Student: A glutamate on the target's first helix meets a tyrosine, a phenylalanine and an arginine from the antibody. The target is an MmcQ/YjbR family DNA-binding protein from Pseudomonadota: MTSWQVAHELALSLPHAEERDHFGSPSFRVGGKIFAQLSKQSSKHDREAPRALVKLSSADQAALTLSDPETFSLVPSWGQHGWTYIELATADTSMLHDLLWQSWRLVAPRKWIAAHEARNRDFVR

The starting antibody Fv, numbered sequentially along each chain, is: VH: EVQLLESGGGLVQPGGSLRLSCAASGFKLRRYKMSWVRQAPGKGLEWVSSITNSGDSTYYADSVKGRFTISRDNSKNTLYLQMNSLRAEDTAVYYCARVNAYSDDPGLANGVWGQGTTVTVSS VL: QAVLTQPASLSASPGASASLTCTLRSGFNVDDFFIYWYQQKPGSPPQYLLRYLSDSLKQQGSGVPSRFSGSKDASANAGILLISGLQSEDEADYYCMIRDSSGWVFGGGTKLTVL

Backbone model:
Amino acid sequence: MTSWQVAHELALSLPHAEERDHFGSPSFRVGGKIFAQLSKQSSKHDREAPRALVKLSSADQAALTLSDPETFSLVPSWGQHGWTYIELATADTSMLHDLLWQSWRLVAPRKWIAAHEARNRDFVR
Amino acid sequence: EVQLLESGGGLVQPGGSLRLSCAASGFKLRRYKMSWVRQAPGKGLEWVSSITNSGDSTYYADSVKGRFTISRDNSKNTLYLQMNSLRAEDTAVYYCARVNAYSDDPGLANGVWGQGTTVTVSS
Amino acid sequence: QAVLTQPASLSASPGASASLTCTLRSGFNVDDFFIYWYQQKPGSPPQYLLRYLSDSLKQQGSGVPSRFSGSKDASANAGILLISGLQSEDEADYYCMIRDSSGWVFGGGTKLTVL
Repeated sequence: MTSWQVAHELALSLPHAEERDHFGSPSFRVGGKIFAQLSKQSSKHDREAPRALVKLSSADQAALTLSDPETFSLVPSWGQHGWTYIELATADTSMLHDLLWQSWRLVAPRKWIAAHEARNRDFVR
Repeated sequence: EVQLLESGGGLVQPGGSLRLSCAASGFKLRRYKMSWVRQAPGKGLEWVSSITNSGDSTYYADSVKGRFTISRDNSKNTLYLQMNSLRAEDTAVYYCARVNAYSDDPGLANGVWGQGTTVTVSS
Repeated sequence: QAVLTQPASLSASPGASASLTCTLRSGFNVDDFFIYWYQQKPGSPPQYLLRYLSDSLKQQGSGVPSRFSGSKDASANAGILLISGLQSEDEADYYCMIRDSSGWVFGGGTKLTVL
């Protein structure tokens, strides 16, 4: 299980992430392109389960939607572009973090991906 | 150097108005969600308001809702807090702060706070 | 409606450890939140120390010594800041924080004295 608050903070922490809020349903962008979106945050009057939207490779999307269909589902009309719903109520938080990173890498400018990877090599030393 | 510098504090009577400014240097303000946090004399920290990167959404503590307005001018790298209908309980040091800390930012960039500006509301 | 409660003060000896607690109000689960920790010395703004969700999802502030660490006590519904090897410069006010709905919620702060 992952809370909406944790999913929000994880998405916003990715390098160069910019939040754009649409009436409580934020999107997160890198280089002007969306890499994640969250459903509207629940209130005590809203009974719908929260979910995230991320872009995955076709292989990862297929594997996840097949192996864990309670958590992962295709976005109608957008699923062929890798867009995948993640049900936060059943999502493992560490897995969500990894999938947010994968989405970021699919969307981010190559120079920013390269800069991030160079910093990680320096820190490992 | 990454810095945030607040200004515009001062002495004001109850019911008065002030506009606080927060000038950012060493980074692009448009990259960050921003907040105002205040601290009354001898008291703890209290969140006041937040604003998204673009300014399209704003959030307020119940104690200031309807009286305070957060705004930003990304072209001037500056955050604002318009405070109207001021009350004695609004007396505090006001800090601006960056909300998000990117995983690859230098440590000083994570959770950057200004030095604060003092607002005193007294008759 | 989330509320964080911290003890008003704590004392510990140099070289010892201090365990600062941050208790979340009943009805909320500490496991659903990153717990942020800030240090504030007199006359200065707060300084970010770290945030903790779990051992796999945590972040140390840059330049913050590794003797500062976060954890949680799920049975107490509390976040914990552990300071080991206490030094005189660790004497300060310490605040915990969570992000709730659209805002921030701070604890009342703990004054740590190193004697």

How does it sit around that glutamate?

Tutor: Every structure and outcome here is a computed view of the interface, not a laboratory measurement. That glutamate is target E9. The light chain covers its helix and reaches target T93 and H97, while the heavy chain follows target L12 through D21 and reaches R119.

Student: What does heavy-chain Y102R do?

Tutor: It is predicted to weaken binding. The tyrosine lies against target S13, L14, P15 and H16, whereas arginine only grazes L12 and A17. Heavy-chain N100 also loses target L12. A broad ring may cover this stretch more readily than a flexible, charged chain.

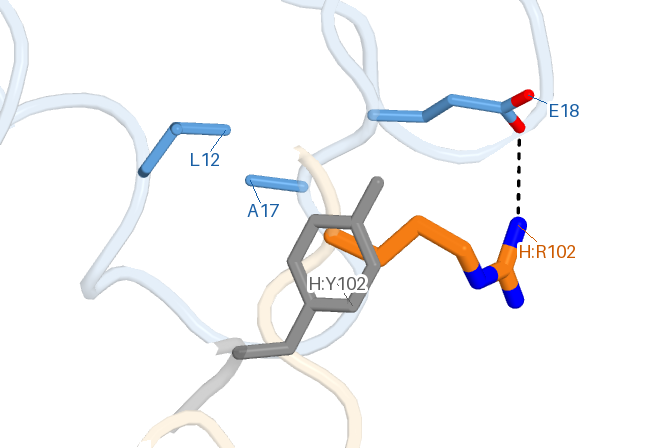
Heavy-chain Y102R, with the old side chain in gray overlaid on the new pose, the new one in orange, and target L12, A17 and E18 in blue. These views use one predicted model apiece and draw its polar contacts as dashes; the text goes by what most predictions agree on, which may be fewer bonds.

Student: And heavy-chain R31E and S57N with light-chain Y36D?

Tutor: Together they are expected to reduce affinity. Heavy-chain E31 brings negative charge near target E18, and heavy-chain N57 still contacts target D21 but loses serine's hydrogen bond to its backbone. Light-chain D36 gives up tyrosine's packing and hydrogen bond with target E9. Adding acids to an acidic surface seems unfavorable, though no mutation can be blamed individually.

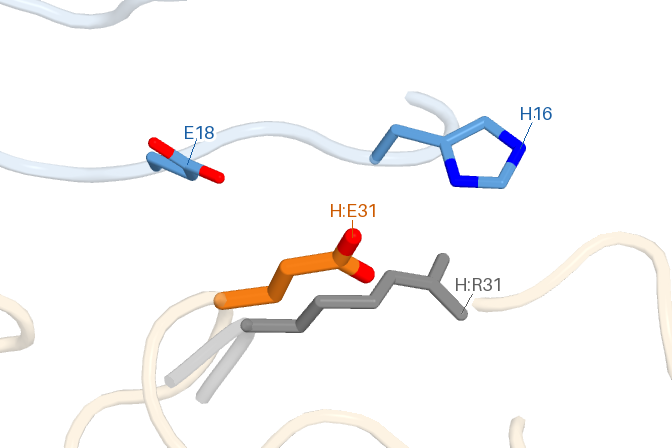
Heavy-chain R31E with target H16 and E18.

Student: What about heavy-chain D104W?

Tutor: This mutant is predicted to impair binding severely. Aspartate rests against target R119 and forms a salt bridge with it. Bulky, neutral tryptophan cannot pair charges, and the complex has no reliable modelled arrangement.

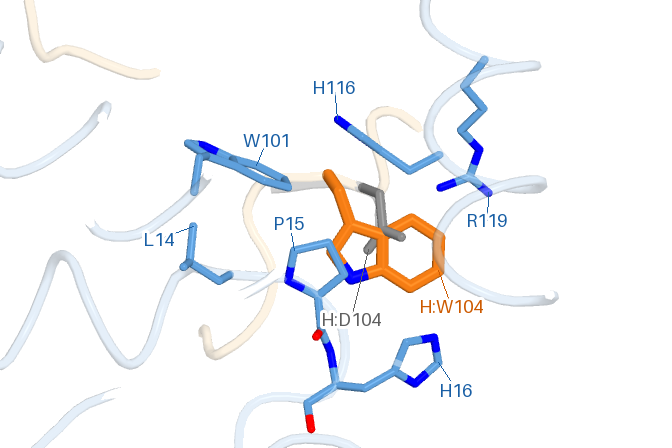
Heavy-chain D104W with target P15, W101, H116 and R119.

Student: And heavy-chain D104I?

Tutor: It is expected to reduce affinity greatly. The antibody's placement is again uncertain. Isoleucine is smaller than tryptophan, so losing the charge that pairs with target R119 may matter more than bulk.

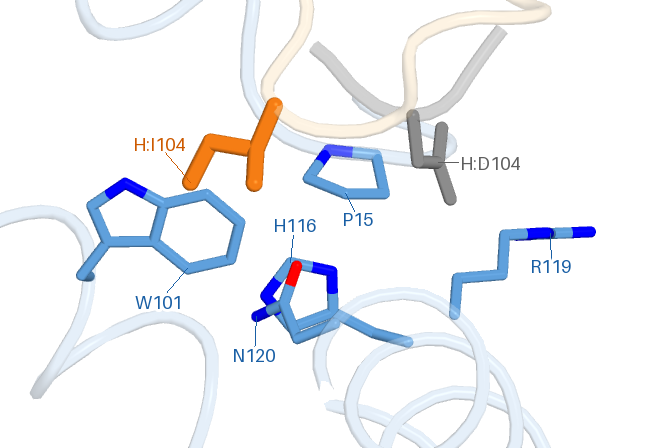
Heavy-chain D104I laid onto the earlier pose, with target H116, R119 and N120.

Student: How do light-chain F34Y and S101N fare?

Tutor: The pair is predicted to weaken binding sharply. Light-chain F34 sits against target V6, E9 and L10, and light-chain S101 against target Q41. A hydroxyl might be costly in the ring's largely nonpolar surroundings, but the mutations come together and the new contacts cannot be trusted.

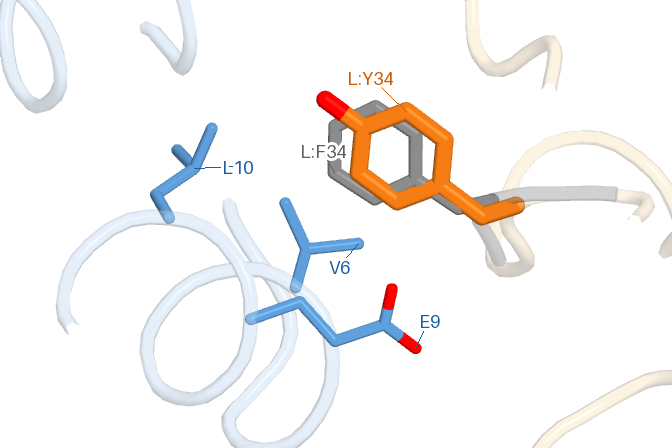
Light-chain F34Y with target V6, E9 and L10.

Student: What happens with heavy-chain S103A?

Tutor: Alanine is predicted to impair binding. Serine has no consistent target contact, and alanine merely brushes target S13. Meanwhile heavy-chain K33 loses its salt bridge to target E19, a change the local contacts do not explain.

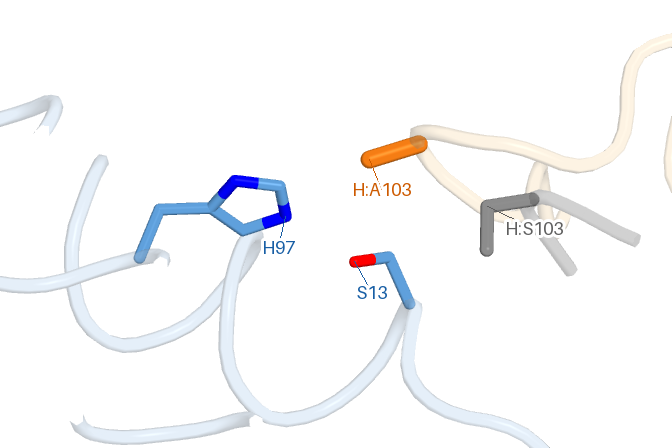
Heavy-chain S103A with target S13 and H97, the old binder overlaid on the new pose.

Student: And heavy-chain D104P?

Tutor: Proline is expected to reduce affinity drastically. It cannot replace the salt bridge to target R119, and it restricts the loop's backbone. Either could contribute, but no dependable pose emerges.

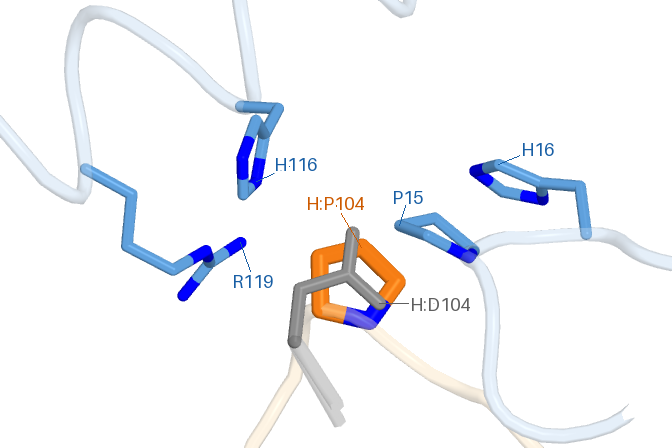
Heavy-chain D104P with target P15, H16, H116 and R119.

Student: What does light-chain S101G do?

Tutor: It is predicted to strengthen binding, and this mutant becomes the running best. Serine's packing against target Q41 gives way to a hydrogen bond from glycine's backbone to target Q5, although heavy-chain S57 stops packing against target D21. Removing the side chain may let the loop settle more comfortably beside the helix.

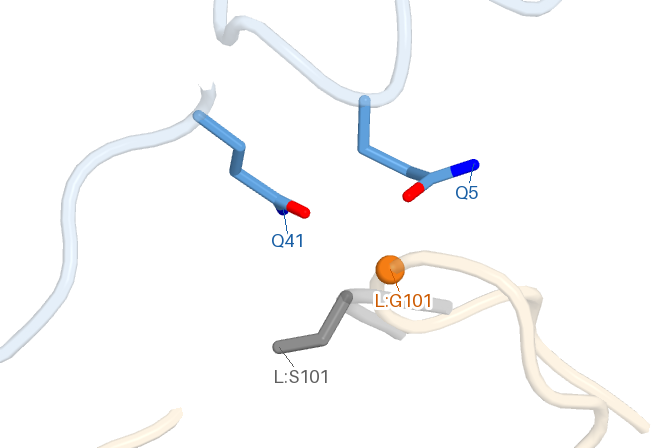
Light-chain S101G with target Q5 and Q41.

Student: On that background, what about light-chain F34W?

Tutor: That is predicted to impair binding severely. Phenylalanine's fit against target V6, E9 and L10 is replaced by an uncertain pose. Along with the earlier tyrosine mutant, this suggests little room for a larger side chain.

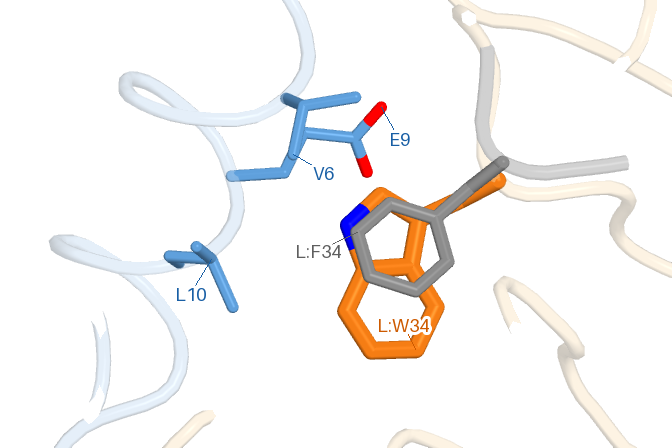
Light-chain F34W with target V6, E9 and L10.

Student: And light-chain R99L?

Tutor: Predicted affinity is essentially unchanged, so the running best keeps arginine. Its starting salt bridge to target E9 is already absent in this background, and leucine packs against E9 too, which may explain the tolerance. Heavy-chain Y102 loses its packing with target P15.

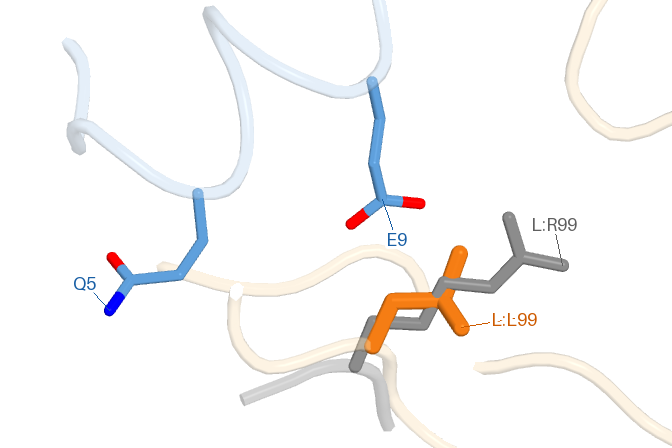
Light-chain R99L with target Q5 and E9.

Student: What about heavy-chain P106S with light-chain D32P?

Tutor: These are expected to reduce affinity greatly. Heavy-chain P106 has no persistent target contact, but light-chain D32 touches target S3 and hydrogen-bonds to it through its own backbone. Proline lacks a backbone amide hydrogen and could disturb that arrangement, though the mutant's pose is too uncertain to show this.

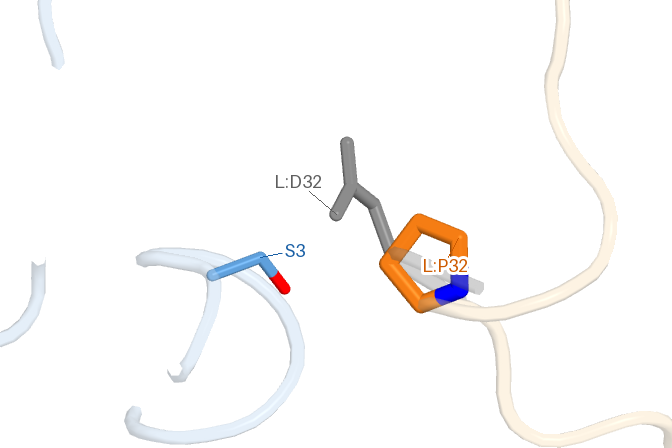
Light-chain D32P with target S3.

Student: And heavy-chain S103F with heavy-chain P106S?

Tutor: This pair is predicted to improve binding, and both join the running best. Unlike serine, heavy-chain F103 lies against target S13 and H97, and its backbone hydrogen-bonds to that of S13. Heavy-chain position 106 still makes no lasting contact. Light-chain R51 gains a salt bridge to target E9, and light-chain D100 gains hydrogen bonds to target Q5 and Q41, while light-chain G101 loses its bond. The ring plausibly fills unused space, but replacing proline may also help by relaxing the loop.

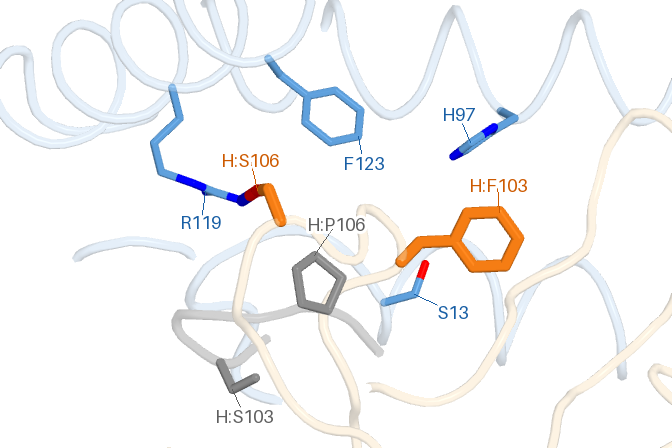
Heavy-chain S103F and P106S with target S13, H97, R119 and F123, the old binder overlaid on the new pose.

Student: How about heavy-chain D104E with light-chain F33S?

Tutor: The combination is predicted to weaken binding sharply. Heavy-chain D104 now only skims target H116, N120 and F123, and the longer glutamate rests against target W101. Light-chain F33 covers target Q5, whereas serine just grazes V6. The newly gained bonds of light-chain R51 and D100 vanish, although light-chain G101 regains its bond to target Q5. Losing the ring may loosen the hold on the helix, but either mutation could be responsible.

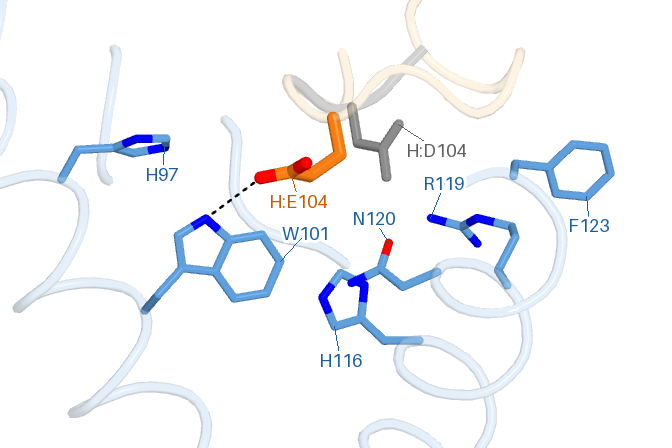
Heavy-chain D104E with target W101, H116, N120 and F123.

Student: What about heavy-chain N53Q with light-chain L57F and R99L?

Tutor: They are expected to enhance affinity, and all enter the running best. Heavy-chain Q53 keeps asparagine's contacts with target E18 and the E19 backbone, and its longer reach adds a hydrogen bond to the A17 backbone. Light-chain F57 extends leucine's coverage of target T93 and H97 to L10 and S94. Light-chain L99 stays against target E9 but forfeits the salt bridge that arginine has by now recovered.

Elsewhere, heavy-chain K33 and D56 gain packing with target L12 and R20, respectively. Heavy-chain F103 loses its backbone bond and its contact with target H97, and light-chain S56 loses its bond to target S94. Broader coverage may outweigh these losses, but the credit belongs to the set.

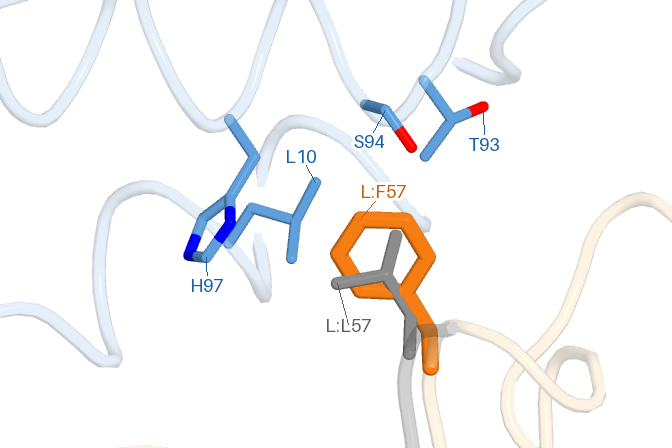
Light-chain L57F with target L10, T93, S94 and H97.

Student: What does the reversion, light-chain G101S, do?

Tutor: It is predicted to impair binding, so glycine stays. Glycine lightly touches target W4, Q5, H8 and Q41. Serine presses against Q41, and light-chain D100 loses its hydrogen bond to that residue. Glycine is favored even without its earlier bond to target Q5, suggesting that small size or flexibility is what counts.

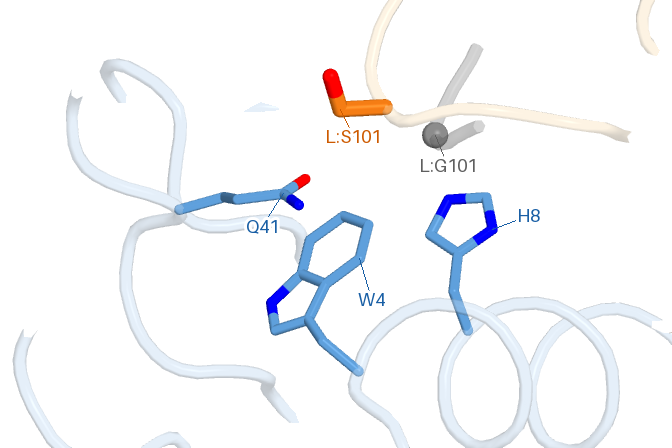
Light-chain G101S with target W4, H8 and Q41.

Student: And heavy-chain Y102R with light-chain S102N?

Tutor: Binding is predicted to stay about the same, and neither is kept. Arginine retains target P15 but loses tyrosine's packing with S13 and L14, and approaches the like charge of target R119. The light-chain asparagine brushes target H8 and E19, where serine brushes only E19. These contacts do not explain why arginine is tolerated here; the changed background or the partner mutation may compensate.

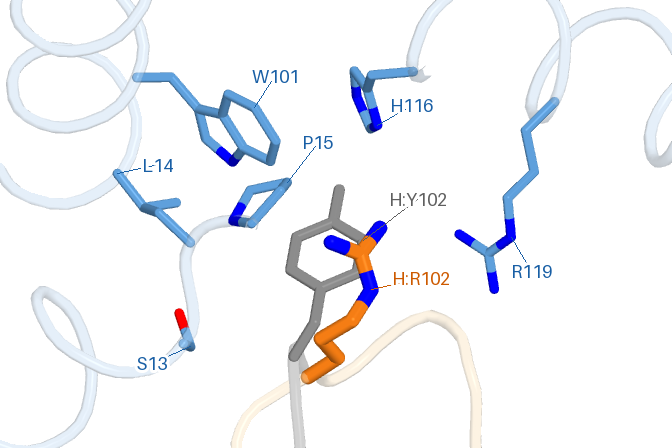
Heavy-chain Y102R with target S13, L14, P15 and R119.

Student: Which design is best overall?

Tutor: The one carrying heavy-chain N53Q, S103F and P106S with light-chain L57F, R99L and S101G. Its interface is confidently modelled, and it is predicted to bind far more strongly than the start: VH: EVQLLESGGGLVQPGGSLRLSCAASGFKLRRYKMSWVRQAPGKGLEWVSSITQSGDSTYYADSVKGRFTISRDNSKNTLYLQMNSLRAEDTAVYYCARVNAYFDDSGLANGVWGQGTTVTVSS VL: QAVLTQPASLSASPGASASLTCTLRSGFNVDDFFIYWYQQKPGSPPQYLLRYLSDSFKQQGSGVPSRFSGSKDASANAGILLISGLQSEDEADYYCMILDGSGWVFGGGTKLTVL

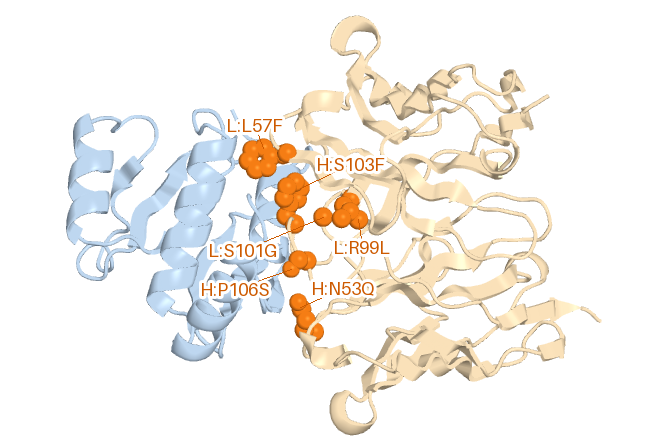
The whole final complex, with the target pale blue, the binder pale orange and side chains that differ from the start as orange spheres.

Student: So what does this target want from a binder?

Tutor: The predictions favor aromatic coverage of the first helix: light-chain F33 on target Q5, light-chain F34 on target E9 and L10, and light-chain Y36 hydrogen-bonding to target E9. Light-chain position 99 needs no positive charge, and glycine suits light-chain 101, beside the D100 that bonds to target Q5 and Q41.

They also favor, as parts of combined mutations, light-chain F57 spanning target L10 to H97 and heavy-chain F103 on target S13, next to heavy-chain Y102 on the target loop. Along the acidic strand, the favored design uses polar partners: heavy-chain K33 for target E19, heavy-chain Q53 for the backbone and heavy-chain Y59 for target D21.

Aspartate remains the preferred residue at heavy-chain 104, although heavy-chain D105 ultimately supplies the salt bridge to target R119. The predictions disfavor nonpolar replacements at 104 and a larger ring at light-chain 34. Less certainly, because those mutations come in combinations, they disfavor new acids near target E9 and E18, proline at light-chain 32 and losing the ring at light-chain 33.